The target is a bacterial SCP2 domain-containing protein.

Target sequence: MTAATRAPSAQAWADAFAEASNTDPEIQAHGKYFTCSYLLDATERSYVVEVQSGRVTNVAVDPGPLDVAYDFAIRASAETWRGFGEPVPAPMFHGIWAATFQRDMRLEGKVLVLMQNLRCITRQIELLRVVGAPV

Starting minibinder sequence: QELTMTKKEFVFLLKELKEKLGGNPDGKKELKRFLDWFSENFDEEPDPDPDELRPLDGADHEEASFIARFLIKSYKEGRIKFVR

Computed backbone of the complex, before any changes:
């Protein structure tokens, strides 16, 4: 597997993340206005998550720079993202905010969109415990 | 790496965070001082749409403290691009 090709595991991750999010009761209950797109950037691997009214409609694997569009980005090293993917993560990995101070996590772009959807996005980050880190 | 928002949105978020800091009176005071300073140096026109802006839903006072510090730090470091 190389960074230049889309590995079967990356597409499997994308499909699993969408399925986990689309069947999650908390997101179903609170996602009426959850409409946005965002980049999960793990340095050597990235995904653009597209959400419409609480439903993940697409997870694009390693989109090219001319084809990538999103409202905001959450960027970190693969090592930091792996902390979120542990079955029982350390407390700093229960949400993104501690990681922006204590690790290398960075936010870019339209951060109000993130804040408007904080409950659902936080739940999607929690689902990394089940589907694994986006590396 | 830049956060983008309007000055109106920035003030709105800080006001919402202040309300969520009810369990942290020192943090609430600190945020109020910053907000008062920022508002005096900038003419704002708030009026969020409550149905579109369910911001910070689910955040407790500890998370609100993290977010407030993140926004103020980002501002002080010049990492917020005010887009109107």
């Amino acid at each position: 597997m190389t960074a230049a090709t889309r590995a079967p595991s990356a597409q499997a991750w994308a499909d699993a993340f969408a399925e986990a999010s689309n069947t999650d009761p908390e997101i179903q209950a609170h996602g009426k206005y959850f409409t946005c797109s965002y980049l999960l950037d793990a340095t050597e691997r990235s995904y653009v998550v597209e959400v419409q009214s609480g439903r993940v409609t697409n997870v694009a694997v390693d989109p090219g720079p001319l084809d990538v569009a999103y409202d905001f980005a959450i960027r970190a090293s693969a090592e930091t993202w792996r902390g979120f993917g542990e079955p029982v993560p350390a407390p700093m990995f229960h949400g993104i905010w501690a990681a922006t101070f204590q690790r290398d996590m960075r936010l870019e772009g339209k951060v109000l969109v993130l804040m408007q959807n904080l409950r659902c996005i936080t739940r999607q980050i929690e689902l990394l415990r089940v589907v694994g880190a986006p590396v | 790496q830049e956060l983008t928002m309007t000055k109106k949105e920035f003030v709105f978020l800080l006001k919402e965070l202040k309300e969520k800091l009810g369990g942290n009176p020192d943090g609430k005071k600190e945020l109020k001082r910053f907000l008062d300073w920022f508002s005096e140096n900038f003419d704002e026109e708030p009026d969020p749409d409550p149905d579109e802006l369910r911001p910070l839903d689910g955040a407790d006072h500890e998370e609100a403290s993290f977010i407030a510090r993140f926004l103020i730090k980002s501002y002080k470091e010049g990492r917020i691009k005010f887009v109107r």

Every structure here, and every gain, loss or tie in binding, is a computed estimate rather than a measurement.

## Positions 13 and 54

Would Leu13→Ile/Arg54→Ala make a stronger or a weaker candidate than the starting design, our first reference? Much weaker, the prediction says. In the binder's first helix, Ile13 still meets target Leu112 and Met115. Loop residue 54 loses its faint contacts with target His30 and Met115, and binder Gln1 lets go of target Arg106. These modest changes hardly explain so large a drop. The reference stays until a candidate beats it.

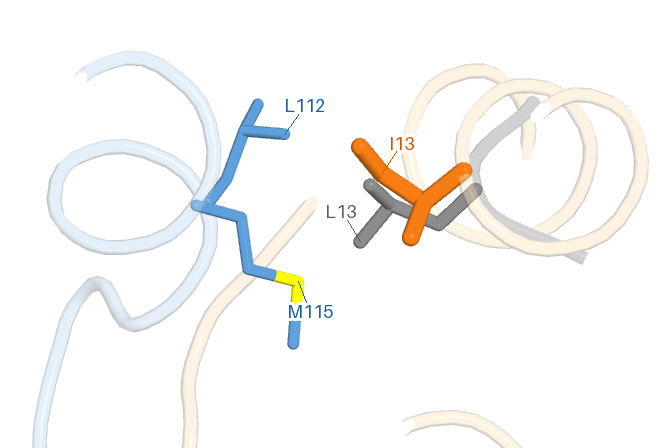
Leu13→Ile beside target Leu112 and Met115, with the old side chain gray, the new one orange and target residues blue. Only one of the repeated predictions is pictured each time, with dashes for its possible hydrogen bonds; only those that persist from model to model count as bonds in the text.

## Positions 1 and 70

Does Gln1→Tyr/Phe70→Leu reduce predicted affinity? Yes, it does. Tyr1 lacks glutamine's hydrogen bond to target Arg106 and its contact with Glu108. In the binder's third helix, Phe70 lies against target Trp97, Thr100, Phe101 and Leu107, whereas Leu70 reaches only Phe101. That patch probably suits a broad ring.

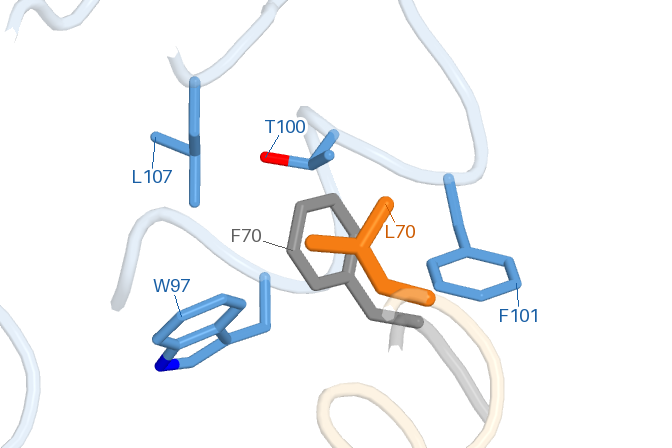
Phe70→Leu with target Trp97, Thr100, Phe101 and Leu107.

## Positions 3 and 56

What is the predicted effect of Leu3→Phe/Leu56→Trp on binding? Strongly negative, and the complex cannot be modelled reliably. In the reference, Leu3 on the binder's first strand rests against target Leu107, Glu108 and Val111, while loop residue Leu56 touches target Met115 and shares a backbone hydrogen bond with it. Either larger ring might crowd its site.

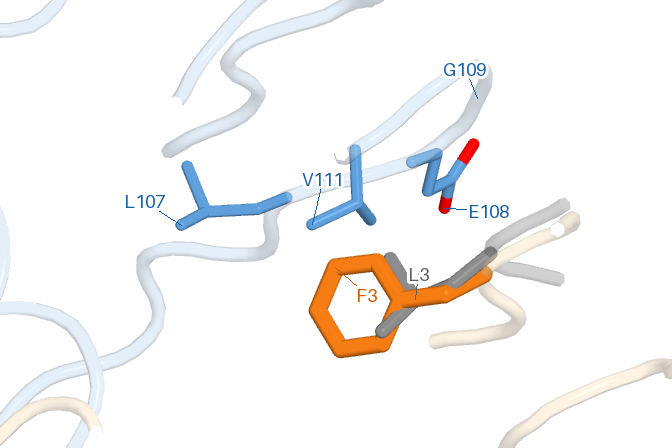
Leu3→Phe with target Leu107, Glu108, Gly109 and Val111.

## Positions 3 and 67

Does Leu3→Phe/Ile67→Met affect how the binder is expected to bind? It seems to: binding weakens. Yet Phe3 keeps leucine's partners, and Met67, in the third helix, adds target Leu118 to Trp97 and Met115. The contacts leave the loss unexplained, and touching more residues evidently need not mean fitting better.

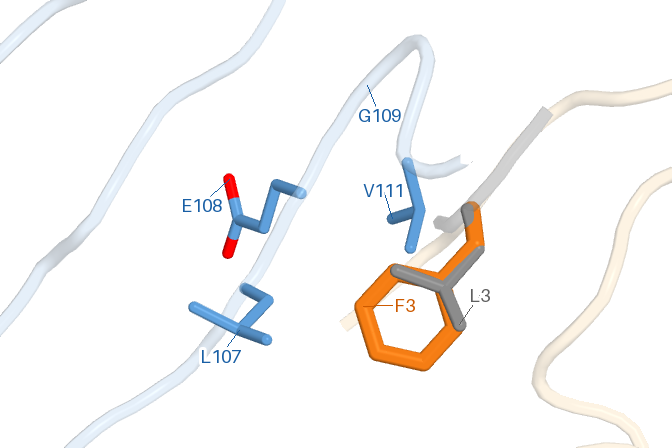
Leu3→Phe beside target Leu107, Glu108, Gly109 and Val111.

## Positions 13, 55, 63 and 70

Is it true that Leu13→Glu/Pro55→Met/Glu63→Gly/Phe70→Leu would leave binding unaffected? No, predicted binding drops sharply, and no trustworthy pose emerges. Glu13 would put a charge against greasy target Leu112 and Met115, and Gly63 gives up a hydrogen bond to target Trp97. Pro55's contact with target Met115 and Phe70's broad patch are disturbed too, so several causes are plausible.

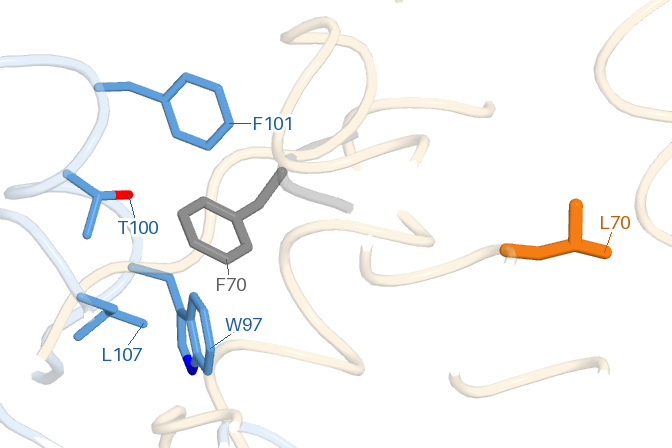
Phe70→Leu, with the variant laid onto the earlier design's pose, near target Trp97, Thr100, Phe101 and Leu107.

## Positions 55 and 71

A colleague expects Pro55→Ala/Leu71→Ile to bind more poorly than the reference. Do the predictions agree? No, binding is comparable. Ile71 keeps the third helix against target Met115, which loop residue Ala55 now only grazes. Binder Gln1 loses target Arg106, and binder Asp57 loses its salt bridge to target Arg119, so those links appear dispensable. A tie leaves the reference in place.

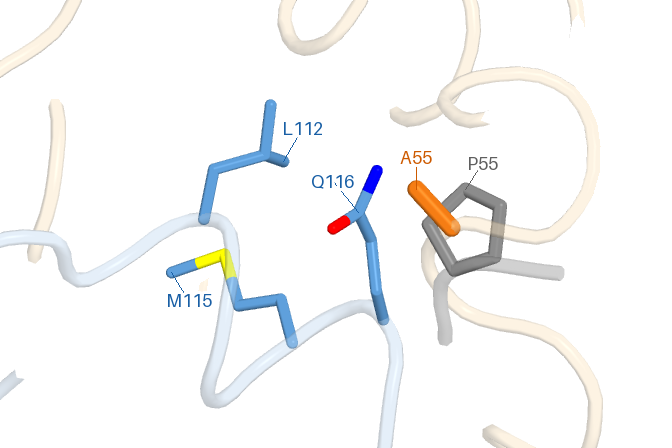
Pro55→Ala with target Leu112, Met115 and Gln116.

## Positions 2 and 55

Would Glu2→His/Pro55→Phe make a stronger or a weaker candidate? Weaker, by prediction. His2 preserves the backbone hydrogen bond to target Gly109, and Phe55 adds target Gln116 to Met115. The links to target Arg106 and Arg119 vanish, but they also vanished in the tie we just saw. Perhaps the bulky ring sits awkwardly in the loop.

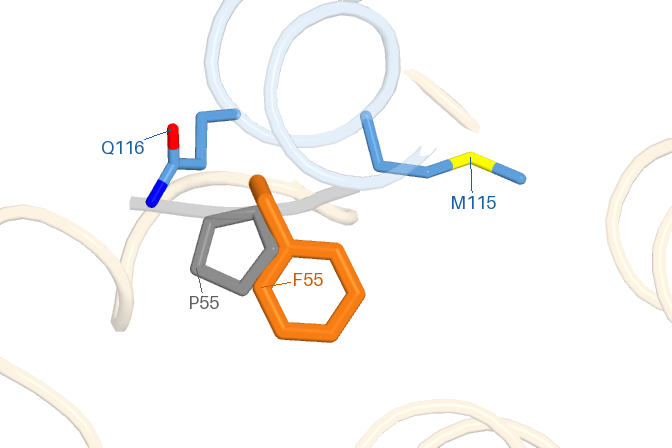
Pro55→Phe with target Met115 and Gln116.

## Positions 2 and 55 again

Does Glu2→Asp/Pro55→Gly reduce predicted affinity? No, it leaves it about as it is. Asp2 keeps the bond to target Gly109, while Gly55 leaves target Met115 and merely brushes Gln116. The same two arginine links go, and binder Arg79 gains a hydrogen bond to the backbone of target Leu107. Position 55 seems to need little side chain.

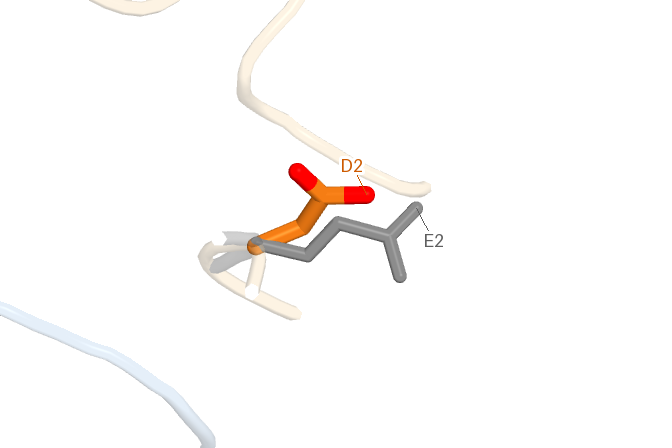
Glu2→Asp, with no target residue close enough to be drawn.

## Positions 9 and 63

What does Glu9→Leu/Glu63→Phe do to predicted binding? It harms it greatly, leaving the binder's placement uncertain. In the reference, Glu9 in the first helix leans on target Leu112, and Glu63 in the third accepts a hydrogen bond from target Trp97. Both partners are hydrophobic, but replacing the acids with greasy side chains is apparently not enough.

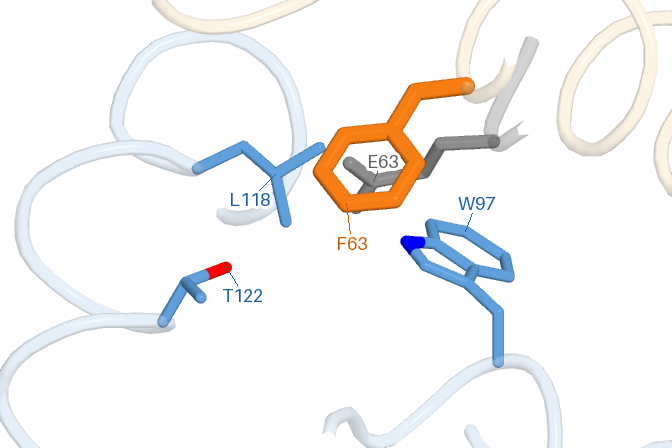
Glu63→Phe with target Trp97, Leu118 and Thr122.

## Positions 59 and 67

Does Ala59→Val/Ile67→Ala affect modelled binding? It seems to: binding improves. Loop residue 59 skims target Leu118 before and after. Ala67 retains target Trp97 and Met115 with only a methyl group, although binder Glu63 loses its hydrogen bond to Trp97. A smaller side chain may let the helix settle better, but neither swap is tested alone. This candidate becomes the reference.

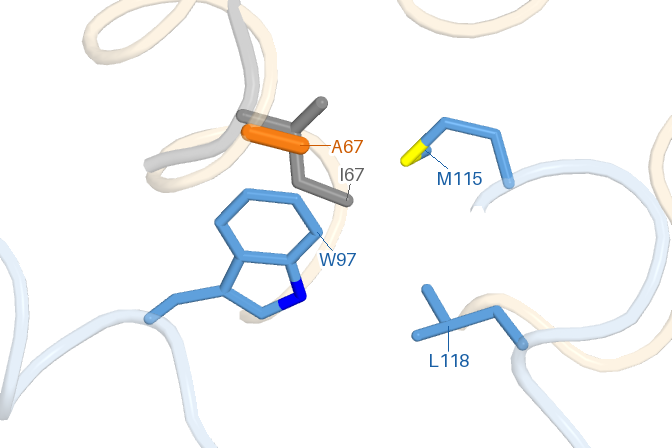
Ile67→Ala with target Trp97, Met115 and Leu118.

## Positions 3 and 9

Would Leu3→Val/Glu9→Trp leave binding unaffected? No, it is predicted to fall steeply, with no dependable model of the complex. Valine may be too short to span target Leu107, Glu108 and Val111 as leucine does, and tryptophan may be too large beside target Leu112.

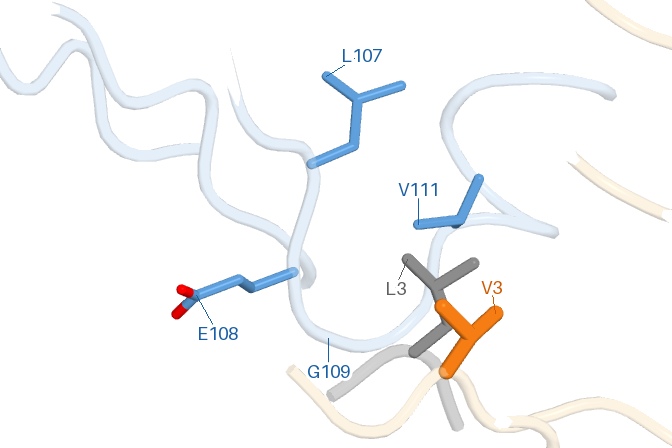
Leu3→Val with target Leu107, Glu108, Gly109 and Val111.

## Positions 3 and 54

Suppose a colleague says Leu3→Phe/Arg54→Leu binds more poorly than the reference. Is that the prediction? Yes, by a wide margin, and the pose is unresolved. In the current reference, binder Arg54 lies against target Tyr33 and Gln116 and hydrogen bonds to Gln116 and Asn117. Leucine's side chain cannot make such bonds. Phe3, present in two earlier losses, may contribute as well.

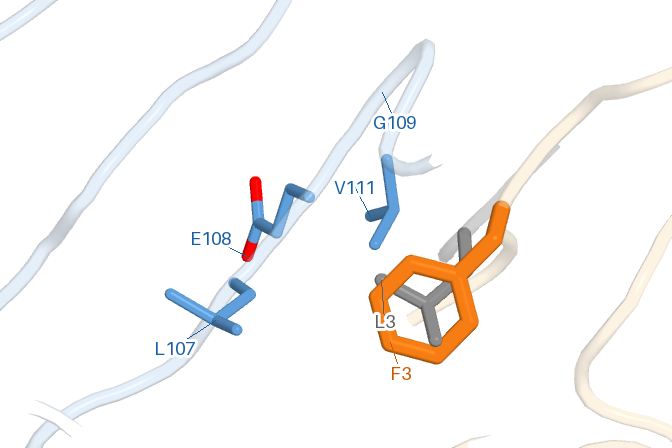
Leu3→Phe near target Leu107, Glu108, Gly109 and Val111.

## Positions 17 and 63

Would Leu17→Met/Glu63→Tyr make a stronger or a weaker candidate? Neither; it is predicted to be about equivalent, so the reference stays. Met17 in the first helix takes over leucine's contact with target Met115, and Tyr63 meets target Trp97 as glutamate did. An aromatic ring can therefore be accommodated at 63, at least in this design.

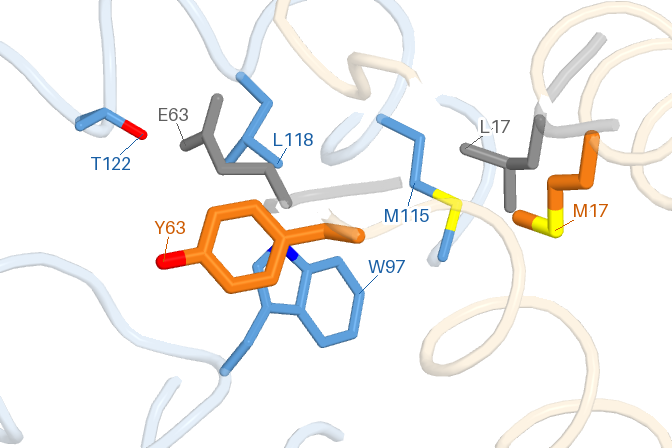
Glu63→Tyr and Leu17→Met with target Trp97, Met115, Leu118 and Thr122.

## Positions 2, 13, 56 and 69

Does Glu2→Lys/Leu13→Tyr/Leu56→Met/Arg69→His reduce expected affinity? Yes, greatly. Lys2 holds target Gly109, and His69 keeps target Phe101. Tyr13 trades target Met115 for a hydrogen bond to Gln116, while Met56 loses its contact with Gln116. Binder Met5 replaces Phe12 against target Leu112, and binder Leu71 gains target Met115. The reshuffling suggests that tyrosine fits poorly, though any of the swaps could contribute.

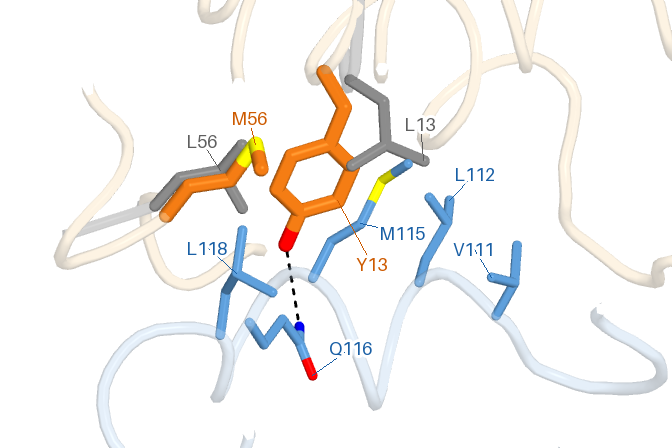
Leu13→Tyr and Leu56→Met with target Val111, Leu112, Met115, Gln116 and Leu118.

## Positions 5 and 13

What is the predicted effect of Met5→Arg/Leu13→Trp? Very negative, and the binding mode is unclear. Arg5 would bring a charge to a strand position that just grazes target Val111. Trp13 would have to fit a large, rigid ring where leucine meets target Leu112 and Met115. Either could upset this hydrophobic patch.

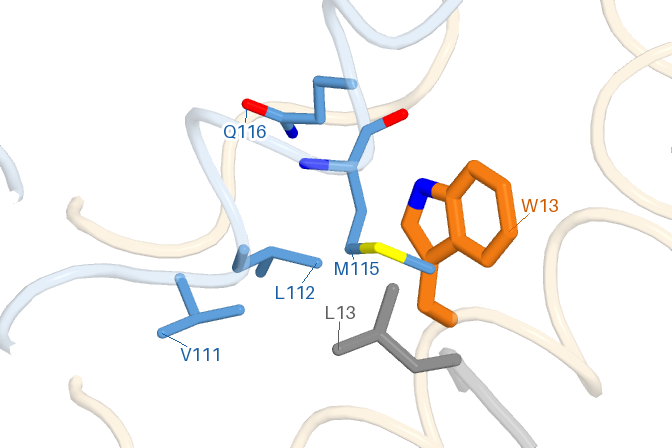
Leu13→Trp with target Val111, Leu112, Met115 and Gln116.

## Positions 2 and 54

Does Glu2→Pro/Arg54→Glu affect computed binding? It seems to: binding weakens severely. Even proline keeps the backbone bond to target Gly109, although binder Gln1 loses its bond to target Glu108. Glu54 scarcely reaches target Gln116 and gives up Tyr33 and all of arginine's hydrogen bonds. A shorter acid that cannot donate those bonds is the likelier cause.

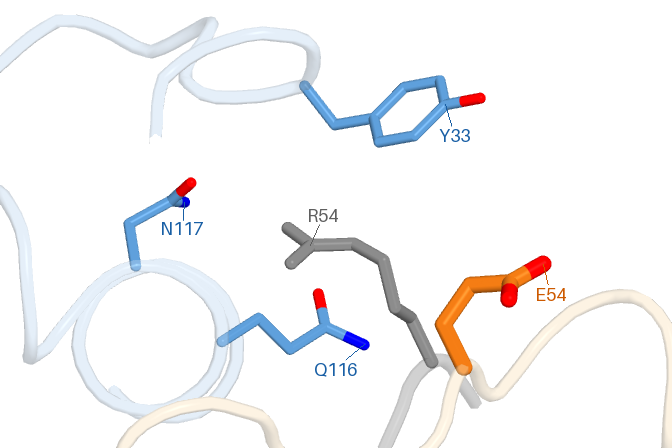
Arg54→Glu with target Tyr33, Gln116 and Asn117.

## Positions 3 and 54 again

Is it true that Leu3→Ala/Arg54→Thr would leave binding unaffected? No, a large drop is predicted. Ala3 keeps only target Val111, and Thr54 only target Gln116, without hydrogen bonds. Binder Phe12 and Glu63 lose target Leu112 and Trp97 respectively, while binder Leu71 gains target Met115. Both new side chains look too short for their sites.

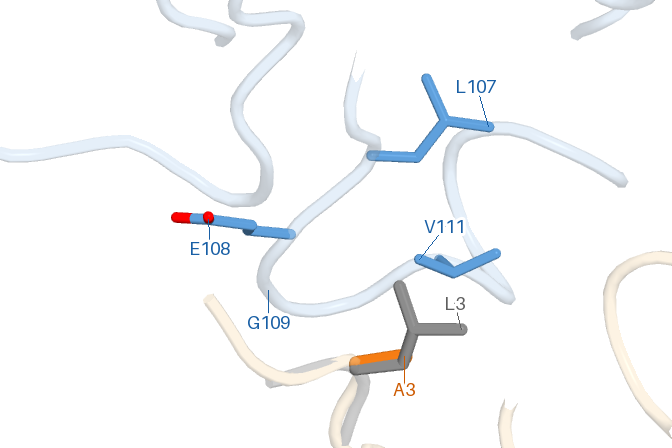
Leu3→Ala with target Leu107, Glu108, Gly109 and Val111.

## Positions 1, 13, 61 and 66

A colleague suspects that Gln1→Gly/Leu13→Met/His61→Lys/Phe66→Gly binds more poorly than the reference. Do the predictions bear that out? No, it binds more strongly in the model and becomes the reference. Met13 adds target Val111, which binder Leu3 releases, to Leu112 and Met115. Its flexible, unbranched chain may fit where isoleucine and rings do not.

Gly1 loses a backbone bond to target Glu108, Gly66 all but leaves target Trp97 and Phe101, and position 61 has no lasting contact either way. Binder Glu63 shifts its packing from target Trp97 to Leu118 while regaining the Trp97 hydrogen bond, and binder Leu71 meets target Met115. The credit belongs to the set.

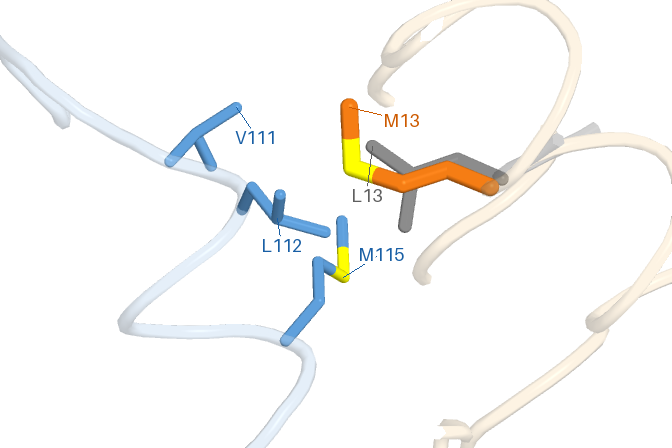
Leu13→Met with target Val111, Leu112 and Met115.

## Positions 27 and 49

Would Gly27→Leu/Asp49→Thr make a stronger or a weaker candidate? Stronger, the prediction says, and both swaps are kept. Neither position holds a steady contact with the target before or after, so contacts offer no explanation. Position 27 lies in the binder's second helix, which leucine may stabilize better than glycine, and 49 lies in a loop.

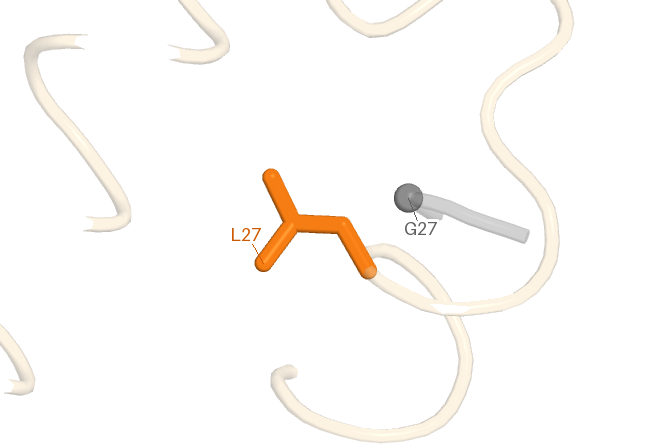
Gly27→Leu, with no target residue near enough to be drawn.

## What the target asks of a binder

So which design comes out best? The one carrying Gln1→Gly/Leu13→Met/Gly27→Leu/Asp49→Thr/Ala59→Val/His61→Lys/Phe66→Gly/Ile67→Ala, which has a confidently modelled interface and is predicted to bind far better than the start.

Its sequence: GELTMTKKEFVFMLKELKEKLGGNPDLKKELKRFLDWFSENFDEEPDPTPDELRPLDGVDKEEASGAARFLIKSYKEGRIKFVR

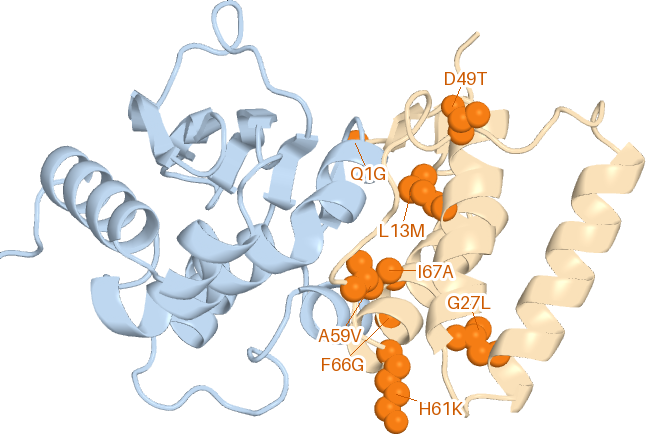
The whole final complex, with the target pale blue, the binder pale orange and side chains that differ from the start as orange spheres.

The predictions favor a binder that covers the target's hydrophobic surface with well-sized side chains and secures the edges with hydrogen bonds. Binder residues 2 and 4 bond through their backbones to target Gly109, with Leu3 between them against target Leu107 and Glu108. Binder Glu9, Phe12 and Met13 cover target Leu112, while Met13, Leu56, Ala67 and Leu71 surround target Met115. Binder Phe70 supplies a broad ring for target Trp97, Thr100 and Leu107, and Arg69 and Lys73 flank target Phe101. Binder Arg54 provides a long hydrogen-bond donor for target Tyr33, Gln116 and Asn117. Binder Val59 and Glu63 meet target Leu118, with Glu63 also bonding to Trp97.

Because the swaps always come in groups, preferences at single positions remain inferences. The predictions favor a flexible hydrophobic residue at binder position 13 and small residues at 66 and 67, and they allow some variety at 2 and 63. They argue against replacing Leu3, Glu9, Arg54 or Phe70, putting a charge or a ring at 13, or adding bulk merely to touch more of the target.